# Side-chain changes in an antibody Fv modelled against a carboxymuconolactone decarboxylase family protein

## The starting design

The starting design was an antibody Fv of 230 residues that took up no well-defined position on its target, a carboxymuconolactone decarboxylase family protein from Pseudomonadota. All structures and binding effects described here were computed, and none was measured.

Target sequence: MDKSDLVSSSPTLDDVRSVSSVLELYTTSPLLGGLWKRPQLSPRDRSRVTVCALVATGQVAQITHRLNRAMDNGLTKVQVSEAMTQLAFYAGWPKVFSALPTVKDVLEKRAS

Starting design: VH: EVKLEESGGGLVQPGGSMKLSCVASGFTDNEAIQNWVRQSPEKGLEWVAEISYGWGIIGTHYAESVKGRFTISRDDSKSSVYLQMNNLRPEDTGIYYCTRELESRKYYWGQGTLVTVSA VL: DIVLTQSPASLAVSLGQRATISCRASESVDYYGTNYFNWFQQKPGQPPKLLIYSASYLQSGVPARFSGSGSGTDFSLNIHPMEEDDIAMYFCQQDKSSTKTFGGGTKLEIK

This is the structural model for those sequences.
Amino acid sequence: MDKSDLVSSSPTLDDVRSVSSVLELYTTSPLLGGLWKRPQLSPRDRSRVTVCALVATGQVAQITHRLNRAMDNGLTKVQVSEAMTQLAFYAGWPKVFSALPTVKDVLEKRAS
Amino acid sequence: EVKLEESGGGLVQPGGSMKLSCVASGFTDNEAIQNWVRQSPEKGLEWVAEISYGWGIIGTHYAESVKGRFTISRDDSKSSVYLQMNNLRPEDTGIYYCTRELESRKYYWGQGTLVTVSA
Amino acid sequence: DIVLTQSPASLAVSLGQRATISCRASESVDYYGTNYFNWFQQKPGQPPKLLIYSASYLQSGVPARFSGSGSGTDFSLNIHPMEEDDIAMYFCQQDKSSTKTFGGGTKLEIK
Repeated sequence: MDKSDLVSSSPTLDDVRSVSSVLELYTTSPLLGGLWKRPQLSPRDRSRVTVCALVATGQVAQITHRLNRAMDNGLTKVQVSEAMTQLAFYAGWPKVFSALPTVKDVLEKRAS
Repeated sequence: EVKLEESGGGLVQPGGSMKLSCVASGFTDNEAIQNWVRQSPEKGLEWVAEISYGWGIIGTHYAESVKGRFTISRDDSKSSVYLQMNNLRPEDTGIYYCTRELESRKYYWGQGTLVTVSA
Repeated sequence: DIVLTQSPASLAVSLGQRATISCRASESVDYYGTNYFNWFQQKPGQPPKLLIYSASYLQSGVPARFSGSGSGTDFSLNIHPMEEDDIAMYFCQQDKSSTKTFGGGTKLEIK
């Protein structure tokens, strides 16, 4: 797989607008960016859902950023470990094992 | 520690141009909503412009009073946000703050840089 | 633009008493059960500081004597008991729309 193919997959605002002006509005709107401001889930819990979704869908490349943010938001090393264990039973061992090297790297760099 | 530092303010005559800079340090992520907000005795706090980055997309929005004259931009390699201000008017005078909103409900404000537009 | 009308413009309150600041939005700032509405405090020579987010939630490090209430279009900031450290300008702000706006501010003083 060519690295340029992976990097070039992101749309521009013009791309979004050419398909749907309503989608462009929500892509740049503070309301869409405001999901994380909503108090019904804590930043920690929103981060946990996000990381778990990335692991379950196999989006390993996104995990480093999102897991670091989750831990900045208060997700603990023990809670990350428990989440991986939980996911193995419901999302499948292959998805979790694919994510483990990345999860391990994040946890090791934050341990002291 | 996280920090926002504005620079580039000063005195300028009406019709002139000026570029403000905001350097961000200590942040672990470039996905954010970043703003310029200005403050004057006559108008109080006034939001000026937003630049947001998320889902691989950059969005910008401007206050009606500055549309067509001001341009917000970002340079991730320098961890910086800029405000290019053209055709400046006396009512643009004020302290310009750079702000950063994180998805964790944290709001960061710089110390501000003074822009004075007078003859 | 959503216009925020803040009142009063100036308020003097005795130490230990209750200060109440009001802010009214020209249209609802609610979005799916969350009010995108904030209160900021600004002391002389300093940038504004967030006190209350989502109408009623205290930012980390803000004393419990601060409280926010309201929904939709009508909001209040309460300070009880009033202390000398609370002398400042207070601003409401909405961030529901892409064109964010602030209230005109309230100068809070000791009577």

Binder residues carry the prefix H: (heavy chain) or L: (light chain), and target residues have none. Numbering runs sequentially along each chain and follows no antibody scheme. Each mutant was built on, and compared with, the best design at that point, called the reference.

## CDR-L1, CDR-H2 and CDR-L3

With L:Y32->D/L:T34->A swapped in, the binder was predicted to bind much like the reference. These CDR-L1 changes replaced an aromatic ring with a carboxylate and removed a hydroxyl. Neither design settled into a reliable pose, so there were no contacts to compare, and the starting design remained the reference.

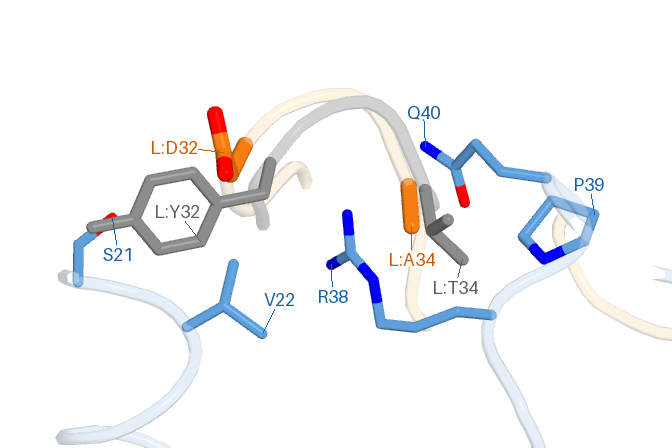
L:Y32->D/L:T34->A near target R38, P39 and Q40, with the old binder laid onto the new pose, old side chains in gray, new ones in orange and target residues in blue. Each close-up shows one of several predicted models, with close polar atoms joined by dashes; a bond that most other predictions lack is treated as absent in the text.

The predicted effect of H:G59->L/L:Y32->H was to strengthen binding. A defined pose emerged, in which H:L59 of CDR-H2 rested against the helical target residue L13, and L:H32 formed a backbone hydrogen bond to R38 in a target loop. Leucine offers a nonpolar surface that glycine lacks, which plausibly suited L13, although the two contributions could not be separated. This mutant became the reference.

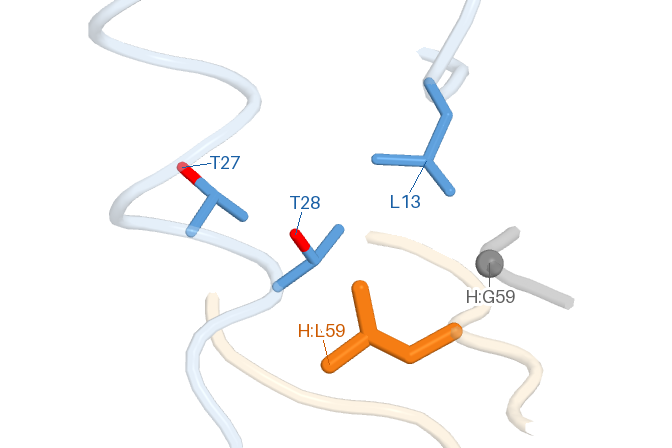
H:G59->L with target L13, T27 and T28.

For L:K96->R/L:S98->A, the predicted outcome was essentially no change in affinity. In CDR-L3, L:K96 had lain against target L31, whereas the arginine only grazed P30. At position 98, alanine turned the slight contact of serine with P30 into fuller packing. Elsewhere, H:R105 traded its contacts with K37 for one with P43. Gains and losses may have cancelled, and neither change was kept.

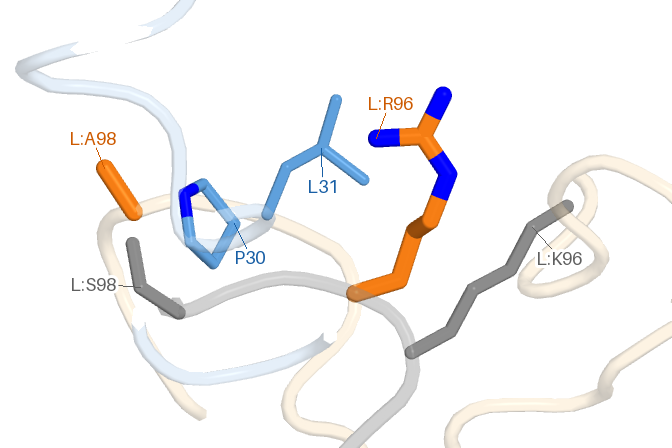
L:K96->R/L:S98->A with target P30 and L31.

## CDR-H2 and its partner loops

When H:L59->F/L:Y57->D was assessed, the binder fell far below the reference in predicted binding. H:L59 had contacted target L13, and L:Y57 of CDR-L2 had lain against P39, but the mutant had no dependable pose. Phenylalanine may have been too bulky beside L13, or aspartate a poor substitute for a ring against proline. The pair was discarded.

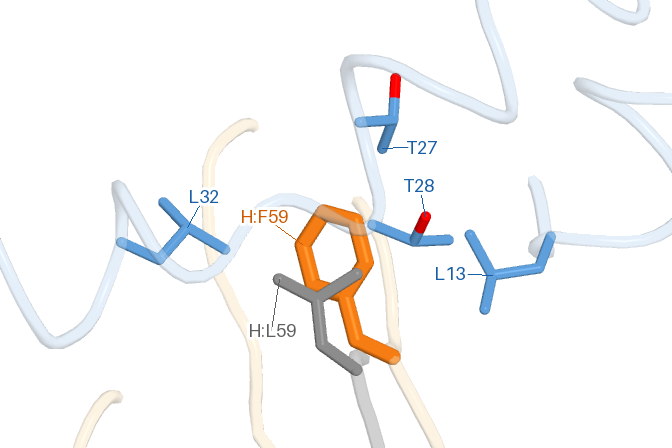
H:L59->F with target L13, T27, T28 and L32.

Introduced into the reference, H:I57->A/L:T34->D was a large setback for predicted binding. H:I57 had nestled among target P11, T12, L13 and T27, while L:T34 had hydrogen-bonded to R38 and Q40 and touched R38 and P39. The defined pose was lost. Alanine was probably too small to cover the same patch, and placing an acid near R38 did not rescue the pair, which was dropped.

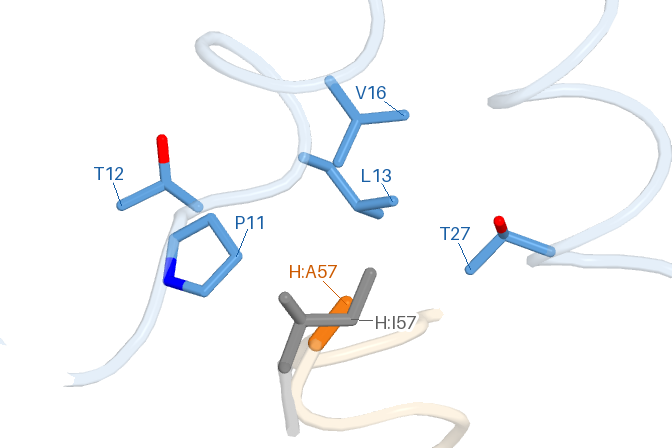
H:I57->A, laid onto the earlier design's pose, with target P11, T12, L13, V16 and T27.

Swapping in H:G56->Y/L:Y36->R gave a weaker predicted binder. H:G56 had made a backbone hydrogen bond to target S10. L:Y36, in CDR-L1, had lain against G34 and K37 and hydrogen-bonded to the G34 backbone and to R38. The mutant's placement became uncertain, perhaps because tyrosine crowded the glycine site or because arginine faced the like charges of K37 and R38. The reference was unchanged.

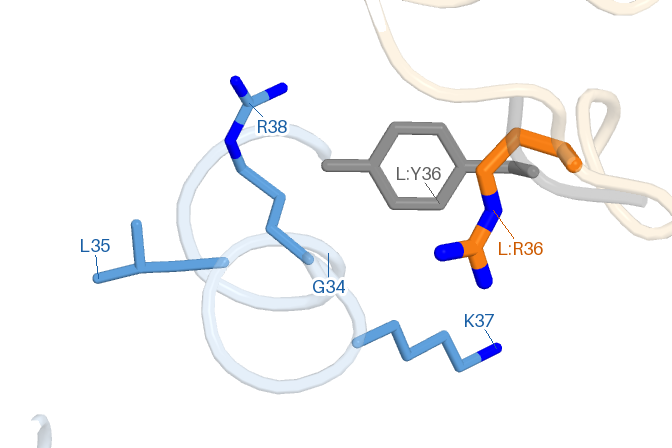
L:Y36->R with target G34, L35, K37 and R38.

What H:W55->T/H:S104->A did to binding, by prediction, was weaken it. H:W55 had covered target T27 and L32, and H:S104 of CDR-H3 had formed a backbone hydrogen bond to N73. No reliable pose remained. Because alanine preserves the backbone, loss of the broad indole ring seemed the likelier cause, but neither change was tested alone. Both were set aside.

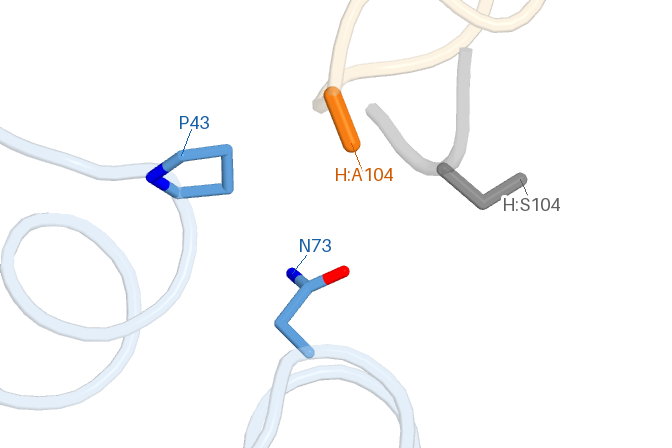
H:S104->A with target P43 and N73.

## The R69 helix and the R38 loop

The predicted outcome for H:E31->D/H:G54->E was a gain of affinity. In CDR-H1, the shorter H:D31 kept the contacts with target H65 and the backbone hydrogen bond to R69, but gave up the salt bridge to R69. H:G54 had made no lasting contact, whereas H:E54 formed salt bridges with both R66 and R69. H:G56 also gained a backbone hydrogen bond to Q62. An acid reaching both arginines plausibly suited this basic helix face, although the changes were only tested together. This mutant became the reference.

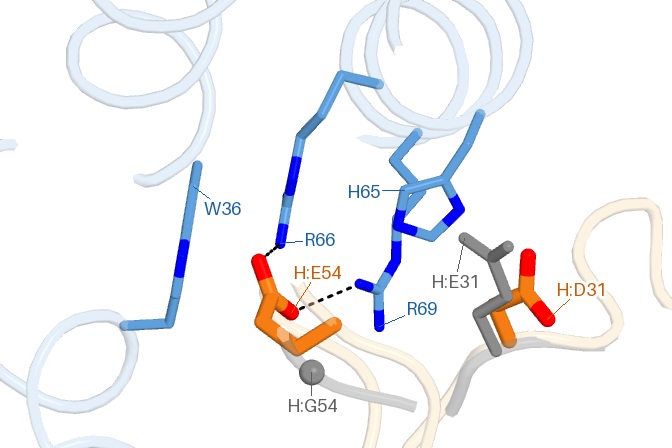
H:E31->D/H:G54->E with target W36, H65, R66 and R69.

On assessment of L:Y36->V, the binder was predicted to underperform the reference. Valine still touched target K37 but lost the tyrosine's packing against G34 and its hydrogen bonds to G34 and R38. L:Y31 picked up contacts with L31 and G34, while L:T34 lost its bond to Q40. The short, branched side chain may have filled the site poorly, and it was not kept.

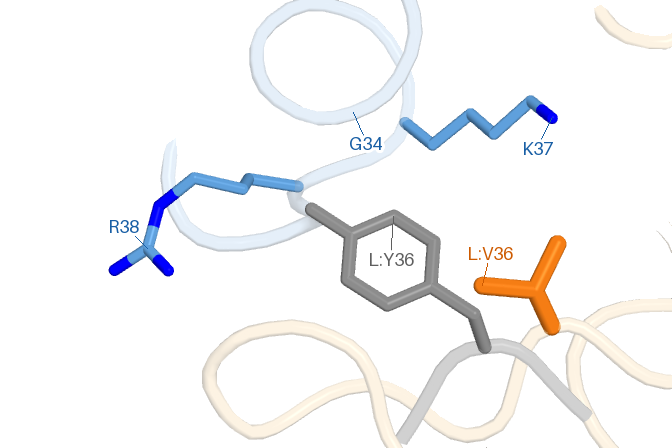
L:Y36->V with target G34, K37 and R38.

Introduced next, H:A32->H/L:Y31->F was a predicted improvement for binding. H:A32 had only brushed target R69, whereas histidine lay against it and hydrogen-bonded to both R69 and D72. L:F31 kept the backbone bond to R38 and added packing against target L31. H:D29 no longer sat close to the like charge of D72, though H:T28 and H:D31 lost hydrogen bonds to D72 and H65, respectively. An imidazole can both donate and accept hydrogen bonds, which probably suited the mixed charges, and phenylalanine was a natural partner for leucine. Both changes entered the reference.

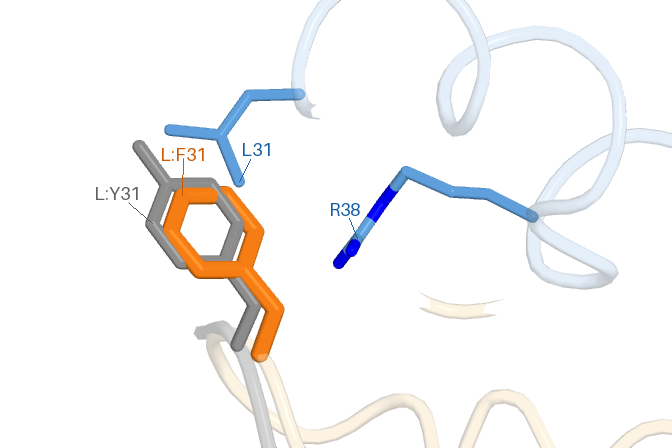
L:Y31->F with target L31 and R38.

With H:I58->V/L:Y36->N swapped in, the binder ended up weaker in the prediction. Isoleucine and valine at H:58 both made only marginal contact with target L13. L:N36 scarcely reached K37 and retained none of the tyrosine's other contacts, and the backbone bonds from L:F31 and L:H32 to R38 disappeared. The small polar residue was therefore the more likely cause, though it was not isolated. The reference stood.

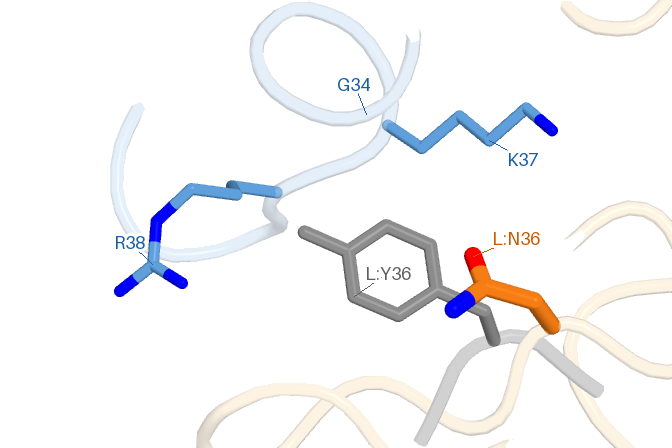
L:Y36->N with target G34, K37 and R38.

## Contacts around H65 and K37

The computed effect of H:Y53->V/L:F31->M was to weaken binding greatly. H:V53 in CDR-H2 kept the backbone hydrogen bond to target H65 but lost the tyrosine's packing against K3 and H65. Likewise, L:M31 kept its backbone bond to R38 but lost contact with L31. The salt bridge from H:D29 to R69 also broke. Backbone bonds apparently could not make up for the missing rings, and the pair was rejected.

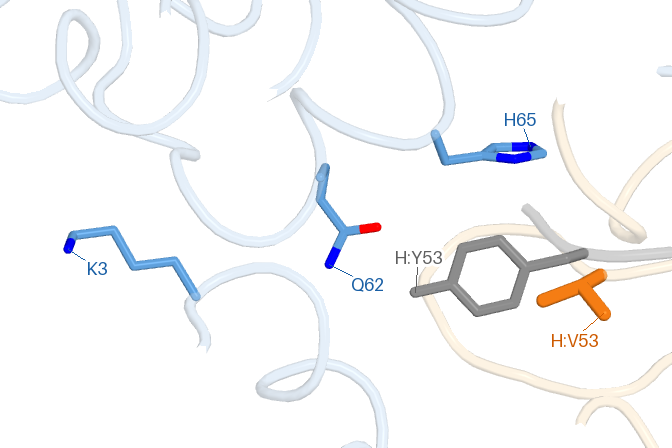
H:Y53->V with target K3, Q62 and H65.

For H:R105->Q, the predicted outcome was a loss of affinity. The CDR-H3 arginine had lain along target K37, whereas glutamine only skimmed W36 and K37. Further away, H:H32 lost its hydrogen bonds to R69 and D72, and H:D29 again approached D72. The long arginine side chain may have helped hold the heavy chain in register, despite its like charge with K37. Arginine was retained.

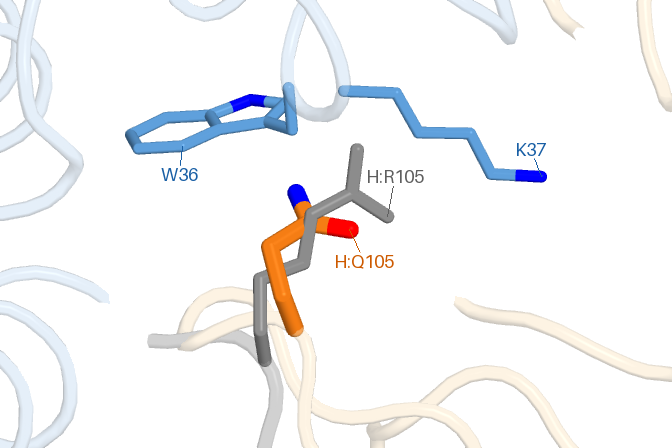
H:R105->Q with target W36 and K37.

When L:Y36->L was assessed, the binder was predicted to outperform the reference. Leucine kept the packing against target K37 but gave up the tyrosine's contacts with G34 and R38. L:F31 gained packing against G34 and R38, and H:E54 against L32, while L:F31 and L:T34 lost hydrogen bonds to R38. Valine had made the same direct contact in an earlier reference and fared worse, so the contacts alone did not explain the difference. Leucine's extra reach may have given a better fit. The change was kept.

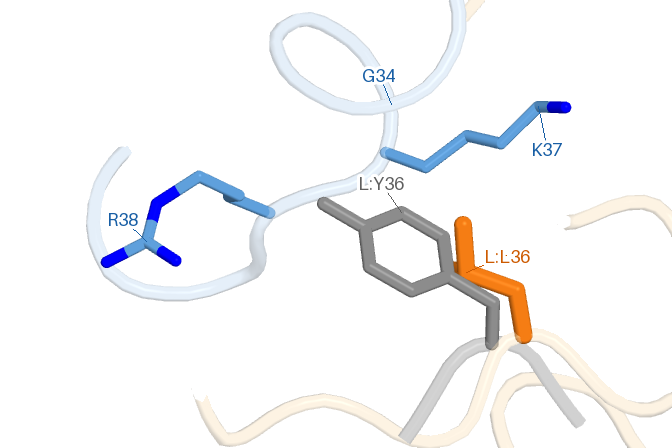
L:Y36->L with target G34, K37 and R38.

## The assembled interface

The best design overall carried H:E31->D/H:A32->H/H:G54->E/H:G59->L/L:Y31->F/L:Y32->H/L:Y36->L. It had a well-defined modelled interface and was predicted to bind far better than the starting design.

Final design: VH: EVKLEESGGGLVQPGGSMKLSCVASGFTDNDHIQNWVRQSPEKGLEWVAEISYEWGIILTHYAESVKGRFTISRDDSKSSVYLQMNNLRPEDTGIYYCTRELESRKYYWGQGTLVTVSA VL: DIVLTQSPASLAVSLGQRATISCRASESVDFHGTNLFNWFQQKPGQPPKLLIYSASYLQSGVPARFSGSGSGTDFSLNIHPMEEDDIAMYFCQQDKSSTKTFGGGTKLEIK

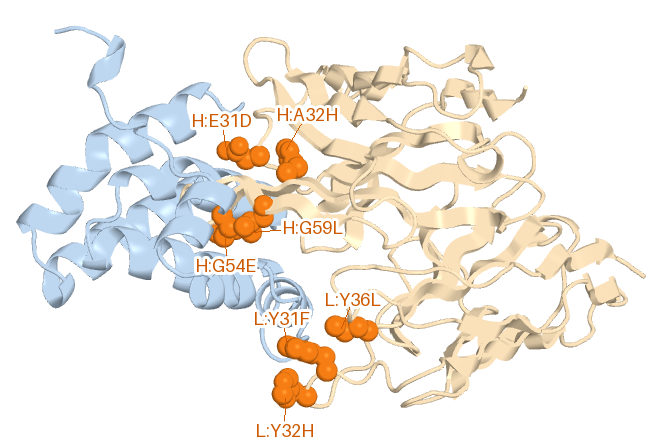
The whole final complex, with the target in pale blue, the binder in pale orange and side chains that differ from the start as orange spheres.

On the target helix bearing H65, R66, R69 and D72, the predictions favored acids facing the arginines: H:D29 paired with R69, and H:E54 and H:E103 with R66. They also favored a histidine at H:32 spanning R69 and D72, and an aromatic ring at H:53 against H65. The patch formed by P11, L13, T27 and L32 was best served by the nonpolar H:W55, H:I57 and H:L59.

Around target L31, K37 and R38, the predictions favored phenylalanine at L:31, leucine at L:36 and arginine at H:105, with L:D95 supplying a salt bridge to K37 and L:H32 a backbone bond to R38.

Valine at L:36 and glutamine at H:105 were each disfavored on their own. Paired changes argued, less directly, against shrinking H:Y53, H:W55 or H:I57, enlarging H:G56 or H:L59, putting acids at L:34 or L:57, using methionine at L:31, and placing arginine or asparagine at L:36.